A binder for this HxlR family transcriptional regulator from Streptomyces has to reconcile different kinds of chemistry. The site mixes arginines and glutamates, which are costly to take out of water without a polar partner, with leucines and prolines, which invite nonpolar contact. The candidate is an 80-residue helical minibinder. All structures and binding outcomes here are computational estimates, and none has been measured.

Target sequence: MTRRRQDSDVCGVTAAIAVVDGKWKTALLWLLESGPHRPAELRRRLPGLSEKVLTEALREMAADGLVHREVYDVLPPKTVYSLTAFGRELAEALAPLSDWGHRRLERLAEAARPAS

Starting binder: SEVLRKMKEFSTDSQLEFAEDFERKYREGGGKVSEEELKELFEQFKEAYADVYEDASEEQLRRKFKKFVEWFYKVAEENQ

Here is the predicted structure of the unmutated complex.
Amino acid sequence: MTRRRQDSDVCGVTAAIAVVDGKWKTALLWLLESGPHRPAELRRRLPGLSEKVLTEALREMAADGLVHREVYDVLPPKTVYSLTAFGRELAEALAPLSDWGHRRLERLAEAARPAS
Amino acid sequence: SEVLRKMKEFSTDSQLEFAEDFERKYREGGGKVSEEELKELFEQFKEAYADVYEDASEEQLRRKFKKFVEWFYKVAEENQ
């Protein structure tokens, strides 16, 4: 009944993967785990990420309850991004998966080792 | 510029590009931005600050833009 991808909202692993689906969301999650960031800090720490992609990723993460955007109504306006408690829980839950992923990359690198 | 320096750490690239365009028009106009140029800048302002002012009405956005213009002139004049 819940085996198809469209029915996967019942499966916890698939639901979690869906909120970090995309190239940059895991990177943003790890970066924001270290603390609140200004827009300029995010740009400096994620070279190659366009502003359009960054803005959309942060908007989606906020909609998913992972990121908080604080706006200070001064001139000029100031914006700071941080993880919610829920976002921090997700970052912690992903750590063992990251470890497994690194072990997989090691296995692939050994399989590609030159014969000579 | 001093405007861009004050904005750098807390602004997106779009917001900085808006401010750069504003500053260019100000400089090319001899310290004055025409009413027609302000209309163009207001459209850019709305786009650049859409995420900052998510639920603002157009009237509220005009008020925010007017305040930004006042701030811009203050900083630009003090640092000529």
């Amino acid at each position: 009944m819940t085996r198809r991808r469209q029915d996967s909202d019942v499966c916890g692993v698939t639901a979690a993967i869906a909120v970090v689906d995309g190239k940059w969301k895991t990177a943003l999650l790890w970066l924001l785990e270290s603390g609140p960031h200004r827009p300029a800090e995010l740009r400096r720490r994620l070279p190659g990420l366009s502003e359009k992609v960054l803005t959309e990723a942060l908007r989606e993460m906020a909609a998913d309850g992972l990121v908080h955007r604080e706006v200070y109504d001064v001139l000029p306006p100031k914006t700071v991004y941080s993880l919610t408690a829920f976002g921090r829980e997700l970052a912690e839950a992903l750590a063992p998966l990251s470890d497994w992923g690194h072990r997989r990359l090691e296995r692939l690198a050994e399989a590609a080792r030159p014969a000579s | 510029s001093e405007v861009l320096r004050k904005m750098k750490e807390f602004s997106t690239d779009s917001q900085l590009e808006f401010a750069e365009d504003f500053e260019r028009k100000y400089r090319e106009g001899g310290g004055k931005v025409s009413e027609e140029e302000l209309k163009e800048l207001f459209e850019q302002f709305k786009e650049a600050y859409a995420d900052v002012y998510e639920d603002a009405s157009e009237e509220q956005l005009r008020r925010k833009f007017k305040k930004f213009v006042e701030w811009f002139y203050k900083v630009a004049e003090e640092n000529q």

Each trial alters the reference, meaning the best design so far, and is compared with it.

## Trial 1: S14K

Following S14K, predicted binding to the target is essentially unaltered. Ser14, in the binder's second helix, makes a backbone hydrogen bond with target Glu51. Lysine could in principle pair with that carboxylate, but it finds no lasting contact. The starting design remains the reference.

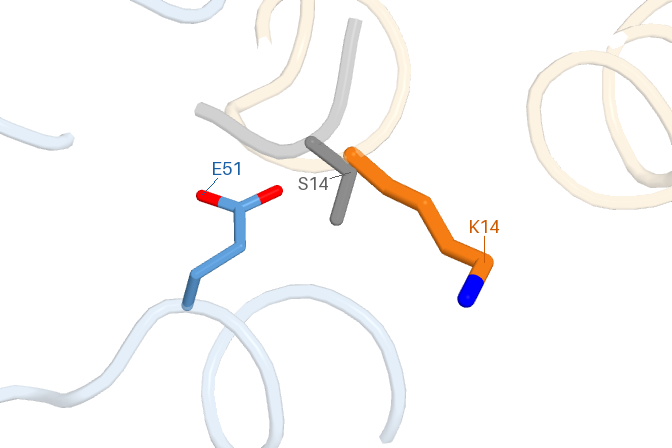
S14K beside target Glu51, with the old side chain gray, the new one orange and the target blue. Dashes in these pictures mark polar contacts in a single prediction; the text follows the consensus of the predictions, so the two can differ.

## Trial 2: K8V

In the K8V variant, the modelled interaction is preserved. Lys8, in the binder's first helix, has a backbone hydrogen bond with target Arg43, and valine retains it, as might be expected of a main-chain contact. The change is not kept.

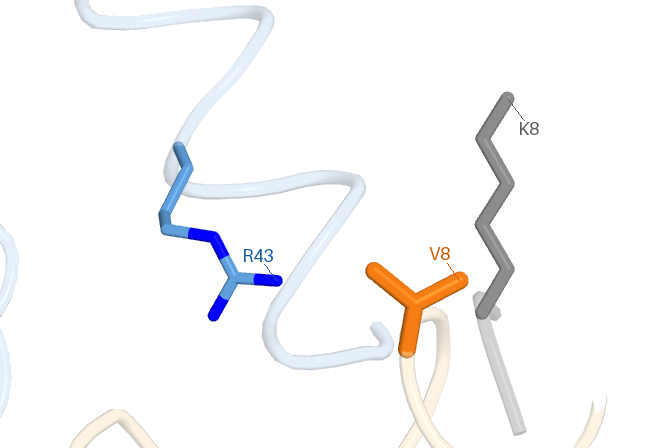
K8V and target Arg43.

## Trial 3: E54W

For binding to the target, E54W is predicted to be beneficial. Glu54, in the loop between the binder's third and fourth helices, forms a salt bridge with target Arg69. Tryptophan instead lies against target Thr55, Leu58, Arg59, Ala62, Arg69 and Tyr81, where a helix meets the strands. Its broad ring can cover both nonpolar groups and the hydrocarbon stems of the arginines, which probably outweighs an exposed ion pair.

The binder also shifts. Its Phe68 gains contact with target Leu75 and Pro77, while its Glu9, Ser11 and Lys67 lose their hold on target Arg44, Arg43 and Leu75, respectively. This variant becomes the reference.

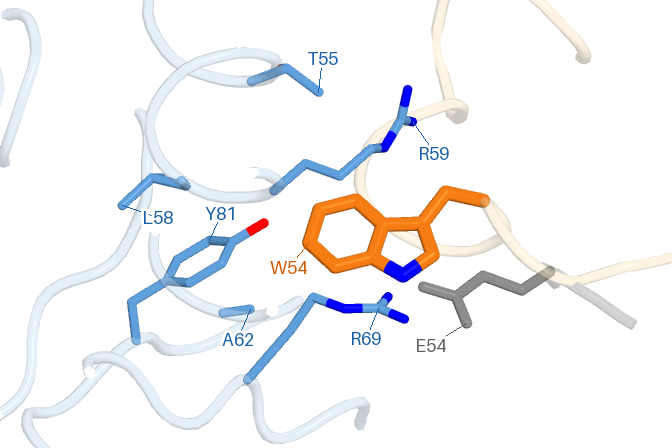
E54W among target Thr55, Leu58, Arg59, Ala62, Arg69 and Tyr81.

## Trial 4: M7F/F10D/W54E

Following M7F/F10D/W54E, predicted binding is reduced, and the binder cannot be placed with confidence. In the reference, binder Met7 rests on target Pro76, the loop residue Phe10 meets target Arg38 and Lys78, and Trp54 covers its helix-and-strand patch. Restoring Glu54 plausibly surrenders the previous gain, but the three changes cannot be separated. All are discarded.

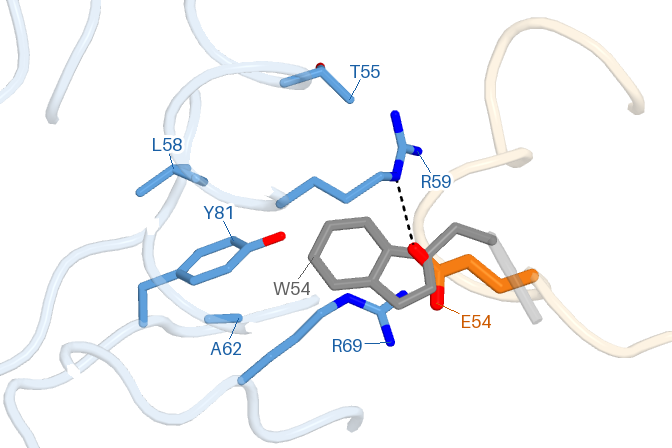
W54E with target residues including Leu58, Arg59, Arg69 and Tyr81.

## Trial 5: T12N/W54D/F68V

In the T12N/W54D/F68V variant, the computed interaction is weakened, with no reliable binding mode. The binder's loop residue Thr12 had touched target Glu51, and Phe68, in the fourth helix, had covered target Leu75 and Pro77. Removing the rings at both 54 and 68 probably strips away much nonpolar contact, although no single change can be blamed. The reference stands.

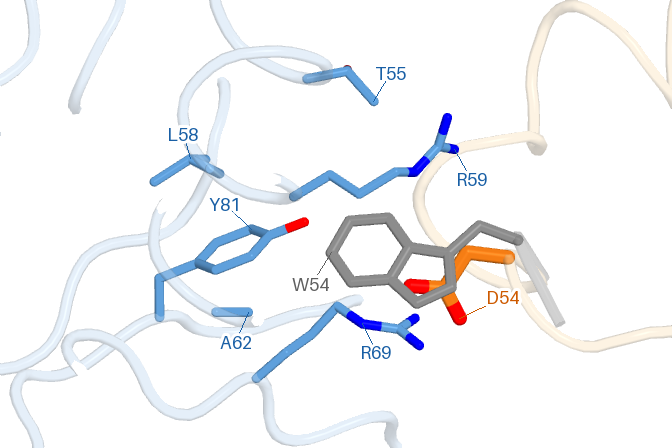
W54D, with the variant laid onto the earlier design's pose, near target Leu58, Arg59, Arg69 and Tyr81.

## Trial 6: T12Y/Y53M/K67F

For binding, T12Y/Y53M/K67F is predicted to be strongly detrimental, and the arrangement of the complex becomes uncertain. In the reference, binder Thr12 touches target Glu51, the loop residue Tyr53 sits on target Pro77, and Lys67 only grazes target Leu75. Crowding at 12 or the loss of a ring against proline could be responsible. None of the changes is retained.

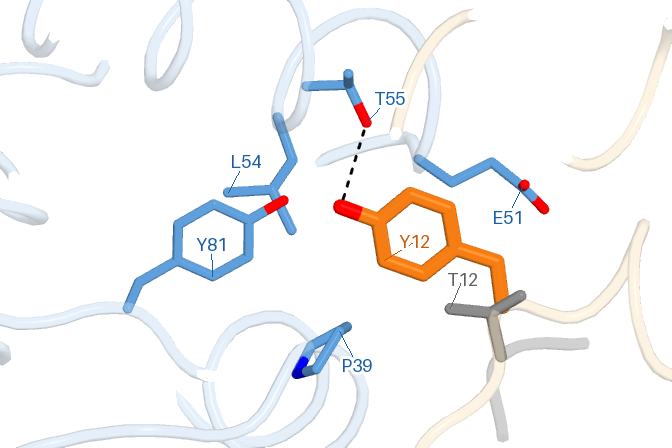
T12Y with target Pro39, Glu51, Leu54, Thr55 and Tyr81.

## Trial 7: Q44E

Following Q44E, modelled binding is about the same. Neither glutamine nor glutamate at this position in the binder's third helix steadily engages the target, so the added charge has no evident partner there. Gln44 stays.

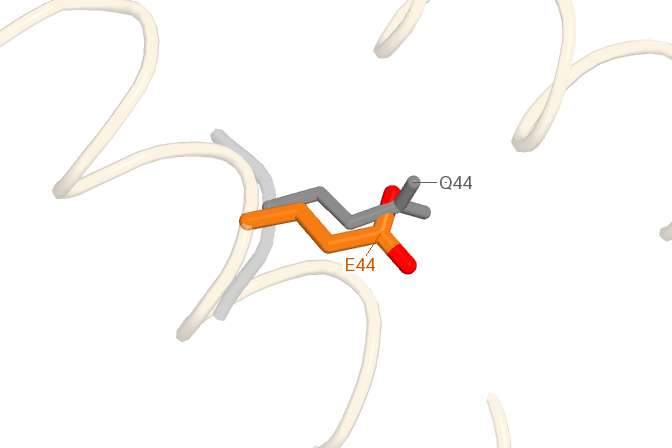
Q44E, with no target residue close enough to draw.

## Trial 8: K8R

In the K8R variant, the predicted interaction is maintained. Binder Lys8 has no stable target contact in the present reference, and arginine, with the same charge, makes none either. Binder Phe68 slips off target Pro77 without apparent cost. The reference is unchanged.

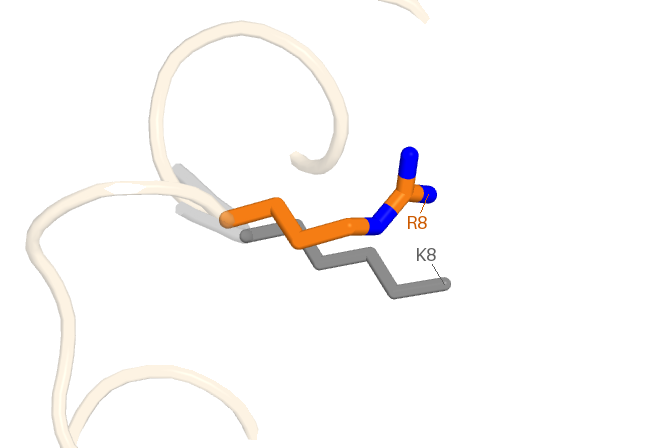
K8R, with no target residue near enough to show.

## Trial 9: M7V

For binding, M7V is computed to be beneficial. Methionine and valine both rest against target Pro76, but new contacts appear elsewhere: binder Asp51 hydrogen-bonds to target Tyr81, and binder Asp55 forms a salt bridge with target Arg59. A compact, less flexible side chain may let the whole binder settle better, though the local contact does not itself explain the gain. Val7 joins Trp54 in the new reference.

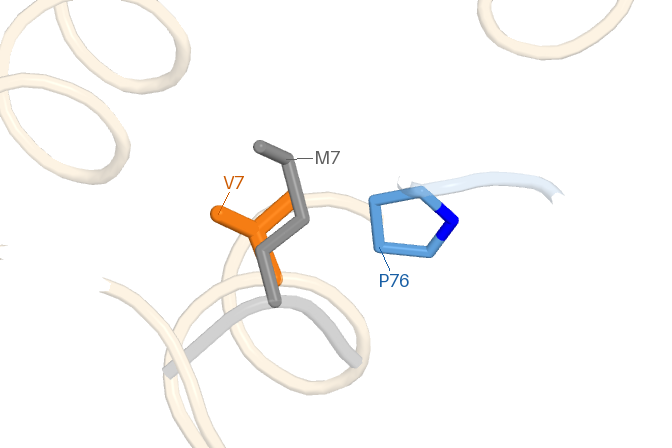
M7V and target Pro76.

## Trial 10: W54D/D55W/W71V

Following W54D/D55W/W71V, predicted binding is greatly reduced, and no dependable pose emerges. The reference has Trp54 on its patch, now with a backbone hydrogen bond to target Arg59, and Asp55 paired with target Arg59 and Arg69. Trp71, in the binder's fourth helix, covers target Leu75 and Pro76. Exchanging ring and acid along the loop probably mismatches both, while valine offers much less surface at 71. Their separate costs are unknown, and the set is dropped.

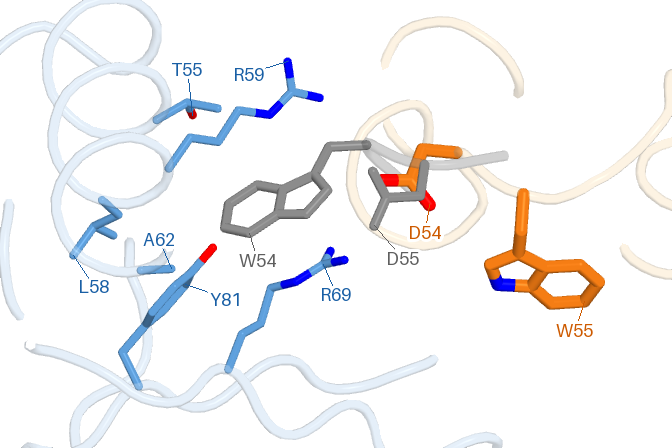
W54D and D55W near target Thr55, Leu58, Arg59, Ala62, Arg69 and Tyr81.

## Trial 11: E28K

In the E28K variant, the interaction is expected to be preserved. This position in the binder's second helix has no persistent target contact with either charge, which probably explains why reversal is tolerated. Glu28 stays.

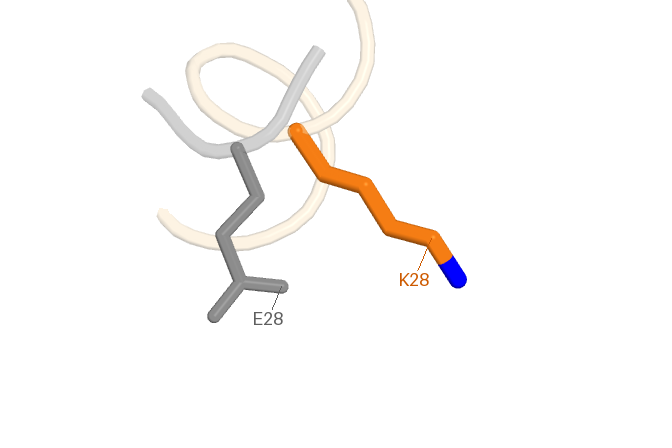
E28K, with no target residue within drawing distance.

## Trial 12: D51S

For binding, D51S is predicted to be detrimental. Asp51, in the binder's third helix, hydrogen-bonds to Thr79 and Tyr81 on a target strand and has a backbone bond with target Arg69. Serine keeps the Arg69 bond and touches target Thr55, but loses Thr79 and holds Tyr81 only through a backbone bond.

Elsewhere, binder Trp54 and Asp55 lose their polar links to target Arg59, and binder Lys64 its salt bridge with target Asp73. The carboxylate, able to accept several hydrogen bonds, appears to help position this region. Asp51 is retained.

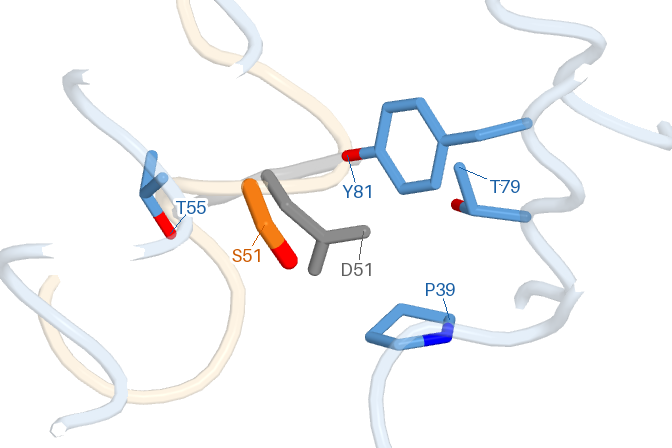
D51S with target Pro39, Thr55, Thr79 and Tyr81.

## Trial 13: V7W

Following V7W, computed binding is reduced. Tryptophan contacts target Pro76 just as valine does, so its extra bulk brings no new partner. Together with valine's advantage over methionine, this suggests that binder position 7 suits a small side chain. Val7 remains.

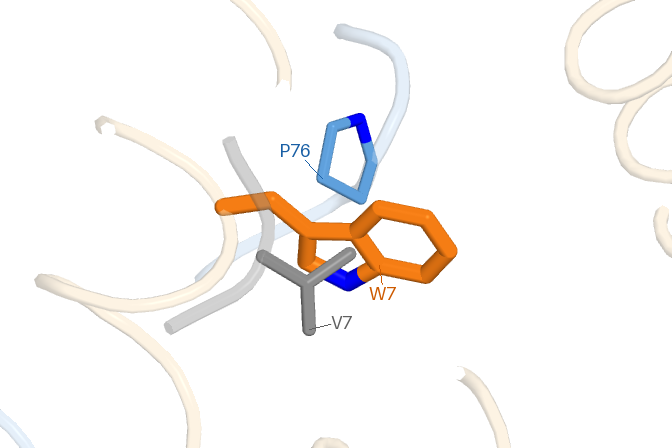
V7W and target Pro76.

## Trial 14: W54E/K67E/W71F

In the W54E/K67E/W71F variant, the predicted interaction is severely weakened, and the binder's placement is unresolved. Both of the altered tryptophans had covered nonpolar target surface, whereas Lys67 only brushed target Leu75. Losing Trp54 is a likely contributor, but the smaller ring at 71 and the charge reversal at 67 may add to the damage. The reference stands.

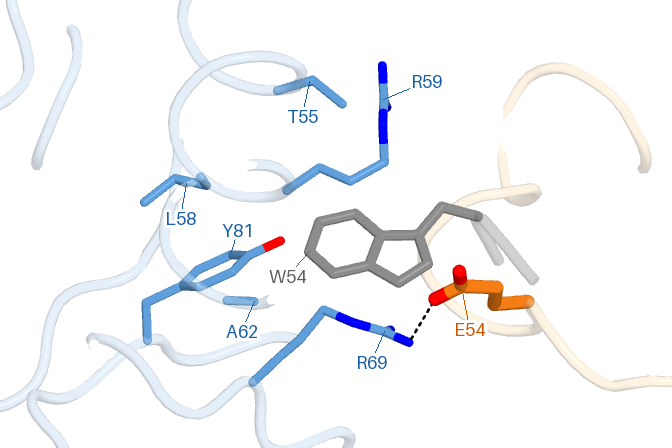
W54E beside target Thr55, Leu58, Arg59, Ala62, Arg69 and Tyr81.

## Trial 15: K6A/K8Y/F10D

For binding, K6A/K8Y/F10D is predicted to be beneficial. In the binder's first helix, Ala6 gives up lysine's marginal contact with target Pro76, while Tyr8 reaches that proline, which Lys8 did not. Phe10 had lain against target Arg38 with a backbone hydrogen bond. Asp10 lacks that bond but stays in contact and forms salt bridges with target Arg38 and Arg44, despite the nearby like charge of target Glu41. Binder Lys64 loses its pairing with target Asp73.

A ring on proline and an acid beside arginines are both plausible sources of the gain, but neither is isolated. F10D also appeared in the unfavorable trial 4, so a combined result need not describe each member. All three changes enter the reference.

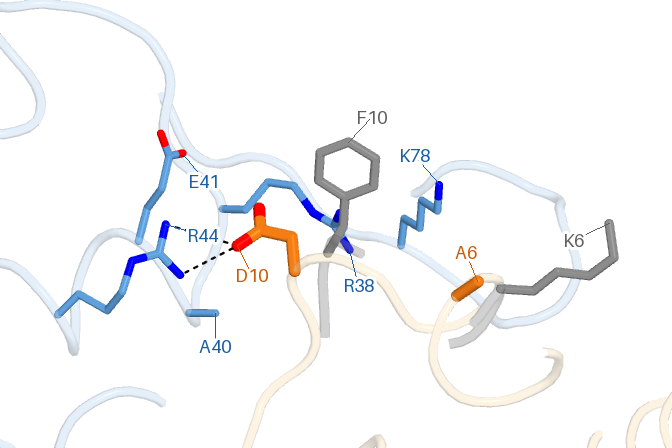
F10D and K6A, with target Arg38, Ala40, Glu41, Arg44 and Lys78.

## Trial 16: D55S

Following D55S, modelled binding is sharply reduced. Binder Asp55 forms a salt bridge with target Arg69, whereas the neutral serine holds no steady contact. Binder Asp51 and Trp54 also lose contact with target Thr55, suggesting that the ion pair helps seat the whole loop. Asp55 is kept.

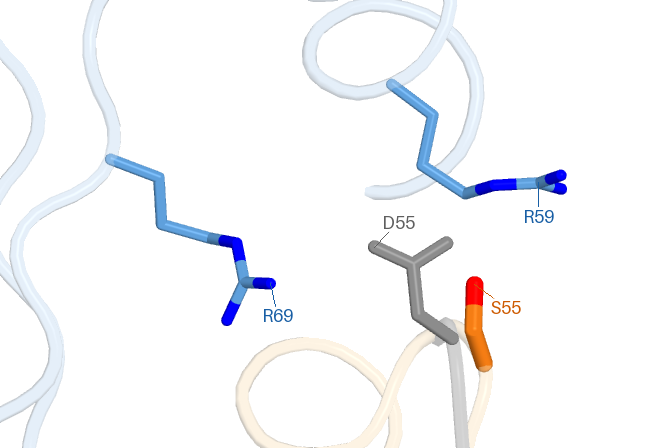
D55S with target Arg59 and Arg69.

## Trial 17: T12S/E47K/F68H

In the T12S/E47K/F68H variant, the predicted interaction is roughly preserved. Ser12 only skims target Ala40 and Glu51, against which threonine packed, and binder position 47 engages nothing with either charge. His68 keeps phenylalanine's contacts with target Leu75 and Pro76 but not Pro77.

Binder Asp51 gains packing on target Thr79, and binder Lys64 again pairs with target Asp73. Binder Asp10 loses its packing on target Arg38 and its bridge to Arg44, but escapes Glu41. These effects may offset one another, and the changes are not adopted.

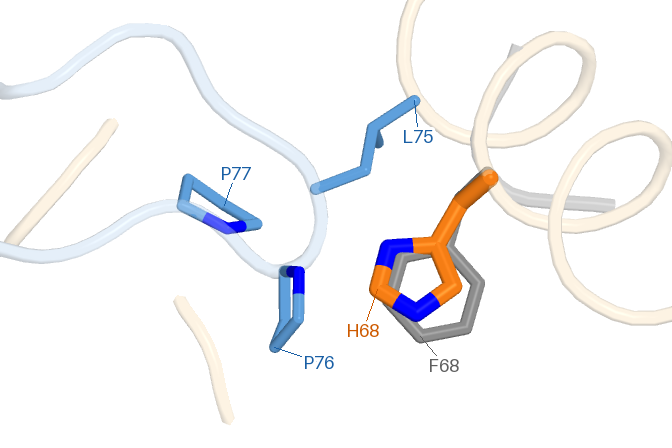
F68H with target Leu75, Pro76 and Pro77.

## The resulting design

The best design is that of trial 15, carrying K6A/M7V/K8Y/F10D/E54W. Its interface is modelled with confidence, and it is predicted to bind far better than the starting design.

Final binder: SEVLRAVYEDSTDSQLEFAEDFERKYREGGGKVSEEELKELFEQFKEAYADVYWDASEEQLRRKFKKFVEWFYKVAEENQ

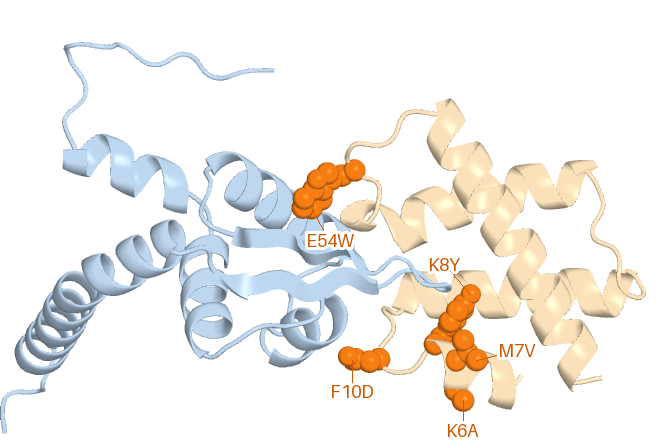
The final complex, with the target pale blue, the binder pale orange and the side chains that differ from the start as orange spheres.

The predictions favor a large aromatic residue at binder position 54, covering the target surface around Leu58, Ala62 and Tyr81, with an aspartate on either side. Binder Asp51 supplies hydrogen bonds to target Thr79 and Tyr81, and binder Asp55 pairs with target Arg69.

Against the target's Leu75–Pro77 loop, they favor a compact valine at binder position 7, accompanied by rings at 8, 53, 68 and 71. An acid at 10 suits target Arg38 and Arg44, and a small residue at 12 fits beside target Glu51. The evidence for these rings and for positions 10 and 12 comes from modelled contacts and combined changes, so it is less certain.

Charge changes at binder positions 28 and 44, away from the interface, offer no predicted benefit. The changes to avoid are bulk at 7, serine in place of Asp51 or Asp55, and an acid in place of Trp54.